User: Which surface does this antibody Fv cover on its target, the Anaeromyxobacter pyridoxamine 5'-phosphate oxidase putative domain-containing protein?

Target: MISHDLSAFLESGVSILLASRDARLVPDCVRAVGARVEAGGTELTVLVPEASAGRCPAALRESGRVAVMFSRPTDHHTIQVKGQVAALAPAAEAERPLVERYTCALARELALVGVPPRLTLRVDRWPCLAVRLRVDGLFVQTPGPGAGAPLGTAVPPERAP

Starting antibody: VH: QVQLVQSGAEVKKPGSSVKVSCKASGYSFSKAPMHWVRQAPGQGLEWMGEIYPLYDYRDYNQRFKGRVTITADESTSTAYMELSSLRSEDTAVYYCARDKGRDSFYIAIWGQGTLVTVSS VL: DIVMTQTPLSLSVTPGQPASISCRSSQSLLLLDGKTGLHWYLQKPGQSPQLLIYEVSNRASGVPDRFSGSGSGTDFTLKISRVEAEDVGVYYCMQSIKVPDTFGQGTKLEIK

A model of the two together, with the target as the first chain:
């Protein structure tokens, strides 16, 4: 179950990479542009721009499994969320404000590492696909001694293969 | 048709402030940056700053050392530029100008200009 | 700040003849996505500036095809193949990649 503190991190201006987990030998990693922790903390919705989605939607449908990496640009604090695809559909217009808030937050974080905000704010990120996942694993991937460690005992019993 | 209409000319004394307005019509006000550019008599163009209302983002030319404040009122589709601690060298025509759009970085549409004269 | 240098600062042209204006930047205007943040504006007498050329070589809507832009990196050129009376005014190049945005000094075009 995703805690309030973890939700704040996942929903902040962090770098988000999404991939199908059991995609054959062909890697499909795409950049996402926002996330929302659903009520109850067991599901996560991640938004992926349609223009850059490539083969990722097909890989997600085939495997049913997804991994998402969240990395803070300033210190590389990194959390990996693993899960199963619960839904994959075009994002509704009601989701656009989420992408806009994320864009603003990302611009602020990237400015701290020397990226001028105008470069981040002017990238077109809409329309999007919405990827909803049921969370089955939470891992710390921050570089260092604890990399790859699972987060707490609150993680669902069926951790990803 | 996109149109930018600015407030009228002003005469100010050194040390005072001026606030120029720019009312936009014909486009989604919050979804494009608005720039402010000035031109002293017989001189070239000088960029002062920008506002991107959708993101509540502002940036300024450091030459003005915090004397410039750019704001926007989305309910009236109006941007404002306030210049404080006026000096005679601030006598200029002040333009608002709309950025063309997403994935591009250029000024496309200009207001008619507002003459601000600073004299004692 | 990125310094934009225009040459010449003044240009007197016989109607129907070509004109060429140079703009040089103190650093490369090439962005990582391959775009170049260099633009040209014309300010006709008594008017606000108007967009002429964006991103080096793209003509703005309504701009005649006798206007063309070229260049890369730090060196850029605006050309008018046949100058007409309506082309009189001051031409400015501008960079938009780094705050503050900066303009060239302007090139005044006159008909002789």
């Amino acid at each position: 179950m995703i805690s309030h503190d973890l939700s704040a991190f996942l929903e902040s201006g962090v770098s988000i990479l999404l991939a199908s987990r059991d995609a054959r030998l062909v890697p499909d990693c795409v950049r996402a542009v926002g996330a929302r922790v659903e009520a109850g903390g067991t599901e996560l919705t991640v938004l992926v721009p349609e223009a850059s989605a490539g083969r990722c939607p097909a890989a997600l449908r085939e495997s049913g499994r997804v991994a998402v990496m969240f990395s803070r640009p300033t210190d590389h604090h990194t959390i990996q969320v693993k899960g199963q695809v619960a839904a994959l559909a075009p994002a509704a217009e009601a989701e656009r404000p989420l992408v806009e808030r994320y864009t603003c937050a990302l611009a602020r974080e990237l400015a701290l590492v020397g990226v001028p905000p105008r470069l981040t704010l002017r990238v077109d990120r809409w329309p999007c696909l919405a990827v909803r996942l049921r969370v089955d694993g939470l891992f710390v991937q921050t570089p260092g001694p604890g990399a790859g460690a699972p987060l707490g005992t609150a993680v669902p019993p069926e951790r990803a293969p | 048709q996109v149109q930018l209409v600015q407030s009228g000319a002003e005469v100010k004394k050194p040390g005072s402030s001026v606030k120029v307005s720019c009312k936009a019509s014909g486009y989604s006000f919050s979804k494009a940056p608005m720039h402010w550019v000035r031109q002293a008599p017989g001189q070239g163009l000088e960029w002062m700053g920008e506002i991107y209302p959708l993101y509540d983002y502002r940036d300024y030319n450091q030459r003005f050392k915090g004397r410039v404040t750019i704001t926007a009122d989305e309910s009236t589709s109006t941007a404002y530029m306030e210049l404080s601690s006026l000096r005679s060298e601030d006598t200029a025509v002040y333009y608002c100008a709309r950025d063309k759009g997403r994935d591009s970085f250029y000024i496309a549409i200009w207001g008619q200009g507002t003459l601000v004269t600073v004299s004692s | 700040d990125i310094v934009m240098t225009q040459t010449p600062l003044s240009l007197s042209v016989t109607p129907g003849q070509p004109a060429s204006i140079s703009c040089r930047s103190s650093q490369s205007l090439l962005l990582l996505d391959g775009k170049t943040g260099l633009h040209w504006y014309l300010q006709k007498p008594g008017q606000s500036p108007q967009l002429l050329i964006y991103e080096v070589s793209n003509r703005a809507s309504g701009v005649p095809d006798r206007f063309s832009g070229s260049g890369s990196g730090t060196d850029f050129t605006l050309k008018i193949s046949r100058v007409e009376a309506e082309d009189v005014g001051v031409y400015y190049c501008m960079q938009s990649i780094k705050v503050p945005d900066t303009f060239g000094q302007g090139t005044k075009l006159e008909i002789k």

Expert: It covers a mostly helical patch: Arg96, Glu100, Thr103 and Cys104 in one stretch, and Pro117 through Asp124 in another. All structures and outcomes here are computed, not measured. Numbering is sequential along each chain. Antibody residues are marked heavy or light, and the rest are the target's. Each mutant is built on and compared with the template, the best design so far.

User: Does heavy Asp99Gly make a better or a worse binder?

Expert: This CDR-H3 aspartate forms a salt bridge with Arg122. The prediction is a worse binder. No reliable pose emerges, but glycine cannot supply that charge and may also loosen the loop.

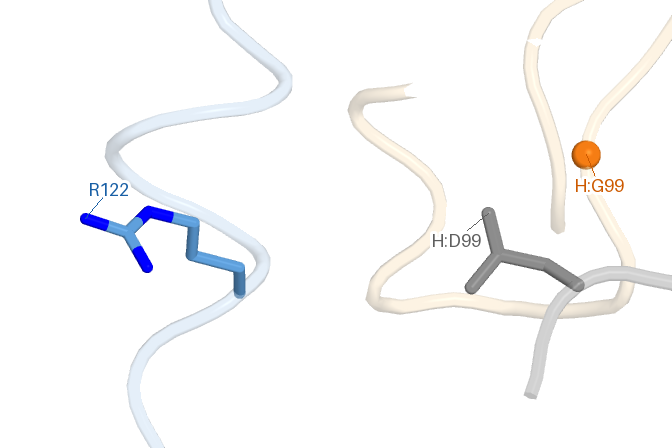
Heavy Asp99Gly is shown by Arg122, with the old side chain gray, the new orange and target residues blue. Throughout, dashed lines are the polar contacts of just the one model drawn; some don't hold up in repeat predictions, and the text doesn't count them.

User: Say we introduce heavy Tyr55His. Gain, loss or no real change?

Expert: The tyrosine, in CDR-H2, lies against Glu100, Thr103, Cys104 and Leu121. A loss is predicted. Histidine's placement is uncertain, but its smaller, more polar ring probably covers that surface less well.

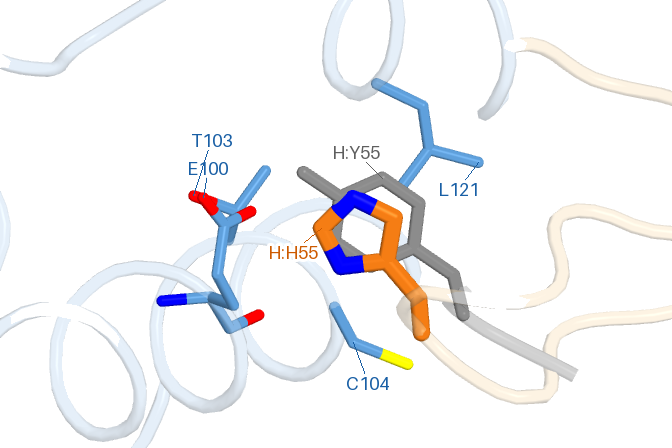
Heavy Tyr55His is shown with Glu100, Thr103, Cys104 and Leu121.

User: How does heavy Leu54Phe change affinity?

Expert: This CDR-H2 leucine rests on Glu100. Computed affinity falls. There is no dependable structure to explain why, though a rigid ring may be too bulky here.

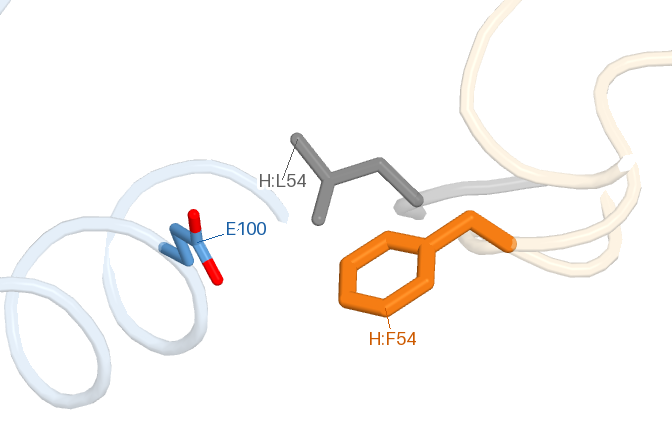
Heavy Leu54Phe appears beside Glu100.

User: What would you expect light Ile97Ala/Asp101Ile to do to binding?

Expert: In CDR-L3, the isoleucine grazes Arg118 and the aspartate pairs with its charge. Binding is expected to weaken greatly. The new contacts are unresolved. Losing the salt bridge is a plausible cause, but neither mutation is tested alone.

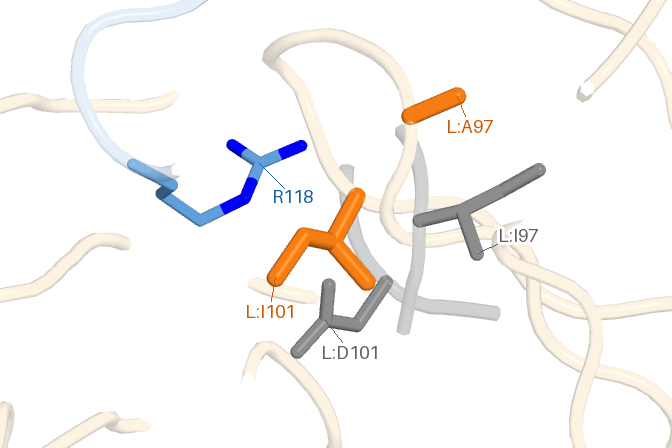
Light Ile97Ala/Asp101Ile is shown with Arg118.

User: Is the antibody better or worse with heavy Tyr52Pro?

Expert: This CDR-H2 tyrosine leans on Leu121. The mutant is predicted to be worse and has no convincing pose. Proline probably gives up hydrophobic contact and may distort the backbone.

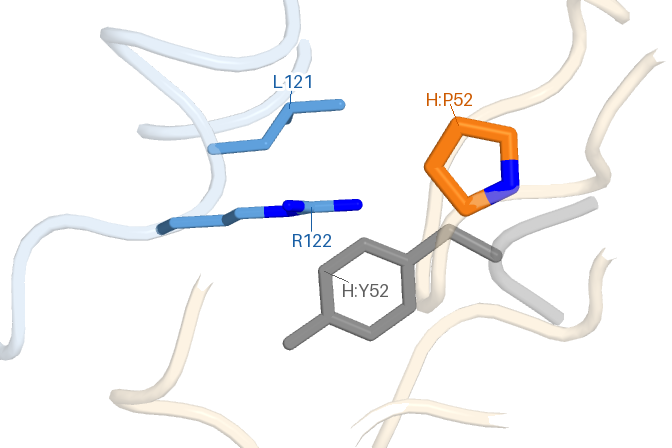
Heavy Tyr52Pro is laid onto the template's pose near Leu121 and Arg122.

User: Suppose we make heavy Asp103Val/Phe105Asp. Gain or loss?

Expert: In CDR-H3, the original aspartate hydrogen-bonds to the backbones of Arg122 and Asp124, close to the latter's negative charge. The phenylalanine sits against Leu119 and Arg122. The computed result is a loss, with no trustworthy pose. Either valine's inability to form a side-chain hydrogen bond or the missing ring could be responsible.

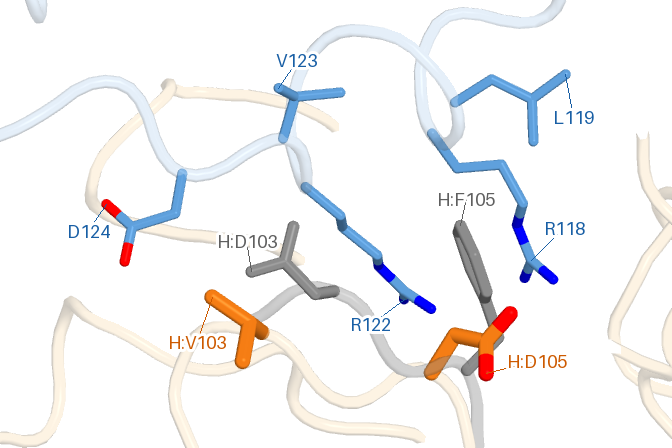
Heavy Asp103Val/Phe105Asp is overlaid on the template's pose by Arg118, Leu119, Arg122 and Asp124.

User: What happens to affinity with heavy Tyr57Val?

Expert: This CDR-H2 ring covers Pro117 and Leu121. Predicted affinity drops. The mutant cannot be placed reliably, but valine is probably too short to span both residues.

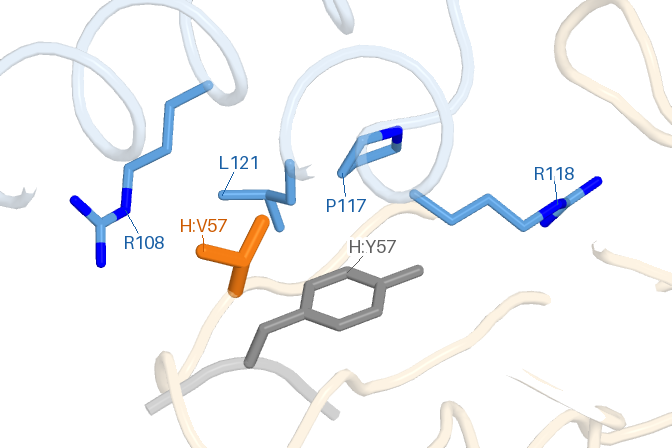
Heavy Tyr57Val appears with Arg108, Pro117, Arg118 and Leu121.

User: What should light Lys98Glu do to binding, if anything?

Expert: This CDR-L3 lysine has no consistent contact with the target. Binding is predicted to strengthen, and the mutant becomes the template. Glutamate only brushes Arg118, so direct contacts explain little. The charge reversal may suit this arginine-rich patch at longer range.

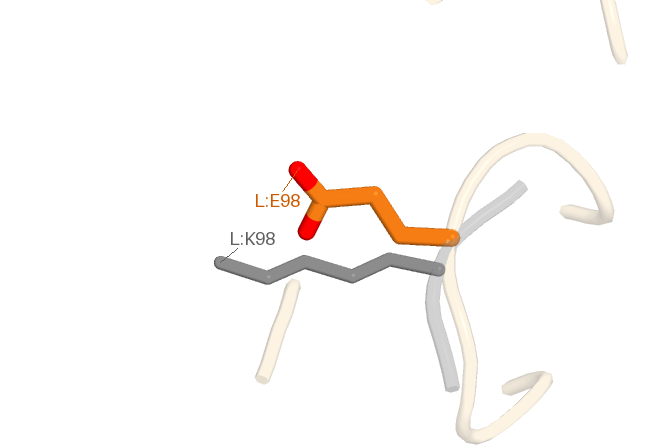
Light Lys98Glu is shown with no target residue near enough to draw.

User: Does heavy Lys31Arg/Asp103Asn give a better or a worse binder?

Expert: Both sit near like charges: the CDR-H1 lysine by Arg96, and the hydrogen-bonding aspartate against Asp124. The prediction is a better binder, so both mutations join the template. Arginine remains near Arg96, now touching it, and forms a salt bridge with Glu100. Asparagine keeps the hydrogen bonds without the repulsion, and heavy Pro33 meets Arg122. Either mutation could account for the gain.

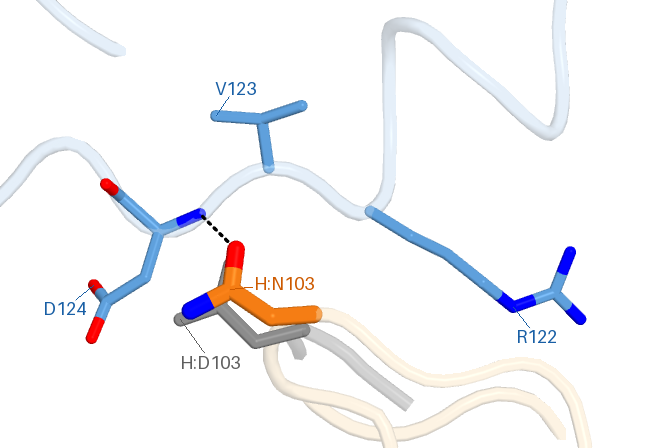
Heavy Asp103Asn is shown with Arg122, Val123 and Asp124.

User: Say we add light Val99Tyr. Gain, loss or neither?

Expert: This CDR-L3 valine rests against Arg118. A large loss is predicted. Tyrosine keeps that contact and adds a hydrogen bond to Arg118, so the contacts do not explain it. Its bulk may be hard to accommodate.

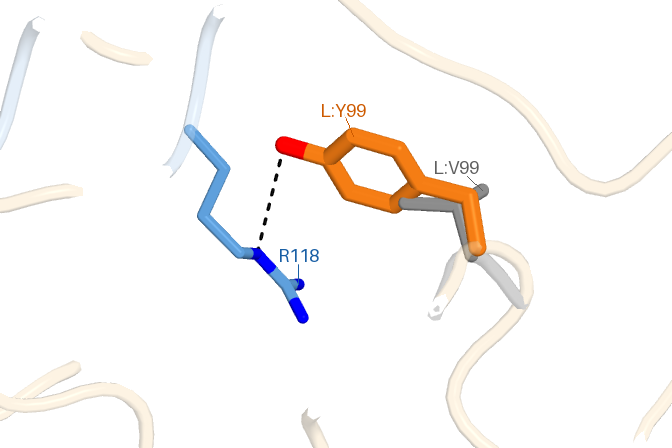
Light Val99Tyr appears beside Arg118.

User: How does heavy Tyr55Asn affect affinity?

Expert: In this template, the tyrosine touches Glu100, Thr103 and Leu121. Modelled affinity falls sharply, and no clear pose emerges. As with histidine, a smaller polar side chain seems unable to replace the broad ring.

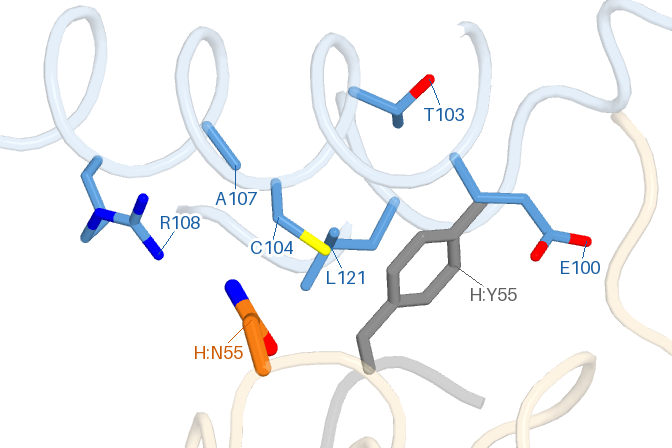
Heavy Tyr55Asn is shown among Glu100, Thr103, Cys104 and Leu121.

User: What do you expect from heavy His35Trp/Glu50Trp?

Expert: The CDR-H1 histidine skims Arg118 and Arg122, while the CDR-H2 glutamate forms salt bridges with both. I expect much weaker binding. Heavy Trp35 finds no stable partner, and heavy Trp50 touches Leu121. Other contacts form with Leu119 and Leu121, but Arg122 loses its links to heavy Pro33, heavy Asp99 and heavy Asn103. The extra hydrophobic contact apparently cannot make up for the disrupted polar network, though the mutations' separate effects are unknown.

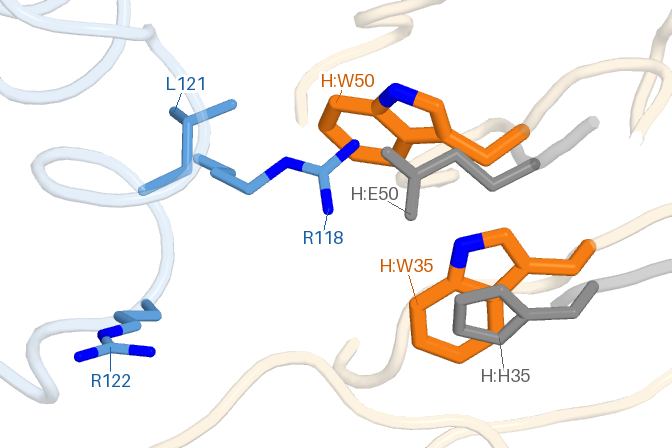
Heavy His35Trp/Glu50Trp appears with Arg118, Leu121 and Arg122.

User: Is heavy Phe105Trp a better or a worse binder?

Expert: The phenylalanine now contacts Arg118, Leu119 and Arg122. The mutant is predicted to be better and becomes the template. Tryptophan lies against Arg118, Leu121 and Arg122. Arg122 trades its salt bridges with heavy Glu50 and heavy Asp99 for one with light Asp33, leaves heavy Pro33, and gains a hydrogen bond with heavy Asn103. Heavy Tyr55 also regains Cys104. The larger ring may fit better, or the rearrangement may supply the benefit.

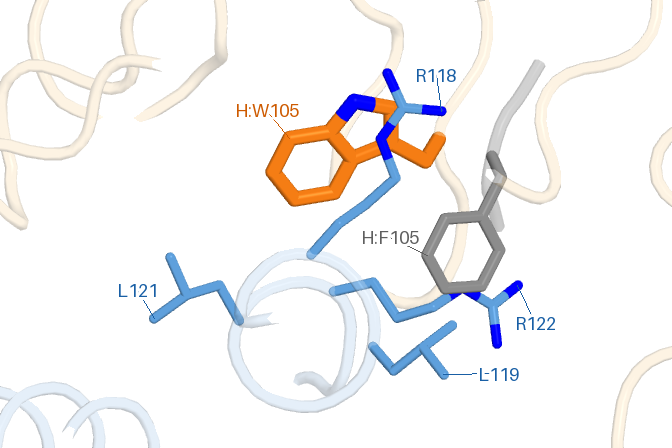
Heavy Phe105Trp is shown with Arg118, Leu119, Leu121 and Arg122.

User: Suppose we introduce heavy Tyr57Trp/light Ser96Tyr. Gain or loss?

Expert: Heavy Tyr57 covers Pro117 and Leu121, and light Ser96, in CDR-L3, makes a backbone hydrogen bond with Arg118. The prediction is a loss. Tryptophan keeps the same partners. Light Tyr96 touches both arginines and hydrogen-bonds to Arg122, but the bond to Arg118 disappears, as does heavy Asn103's added bond to Arg122. Crowding around the arginines is plausible, though either mutation could be at fault.

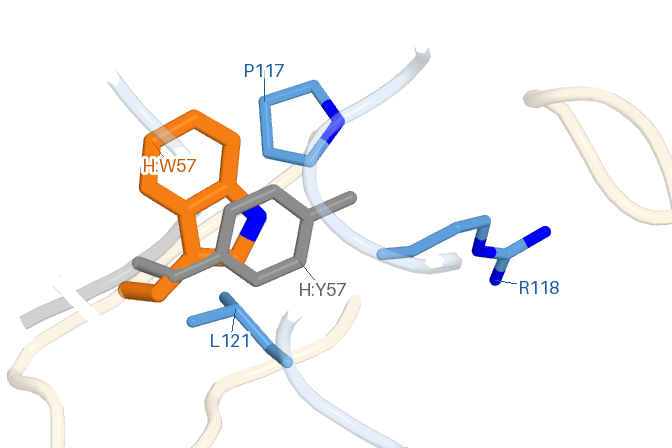
Heavy Tyr57Trp appears with Pro117, Arg118 and Leu121.

User: Which design ranks highest overall?

Expert: The one carrying heavy Lys31Arg/Asp103Asn/Phe105Trp and light Lys98Glu. It is predicted to bind far better than the starting antibody, with a confidently modelled interface.

Its sequence: VH: QVQLVQSGAEVKKPGSSVKVSCKASGYSFSRAPMHWVRQAPGQGLEWMGEIYPLYDYRDYNQRFKGRVTITADESTSTAYMELSSLRSEDTAVYYCARDKGRNSWYIAIWGQGTLVTVSS VL: DIVMTQTPLSLSVTPGQPASISCRSSQSLLLLDGKTGLHWYLQKPGQSPQLLIYEVSNRASGVPDRFSGSGSGTDFTLKISRVEAEDVGVYYCMQSIEVPDTFGQGTKLEIK

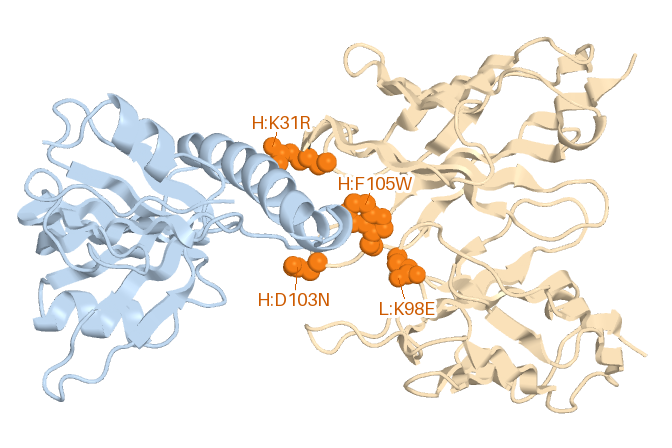
The whole complex shows the target in pale blue, the antibody in pale orange and the mutated side chains as orange spheres.

User: What does this target want from a binder?

Expert: The predictions favor acidic partners for its arginines: heavy Glu50 and light Asp101 for Arg118, with light Glu98 nearby, and light Asp33 for Arg122. Around Leu121 they favor aromatic rings, namely heavy Tyr52, heavy Tyr55, heavy Tyr57 and heavy Trp105. Heavy Arg31 by Glu100 and neutral heavy Asn103 by Asp124 are favored as a pair.

They argue against shrinking those tyrosines, stripping acids from around the arginines, or putting a large ring at heavy position 54 or light position 99. Added bulk at heavy positions 35, 50 and 57 and light position 96 is also suspect, though that evidence comes only from paired mutations.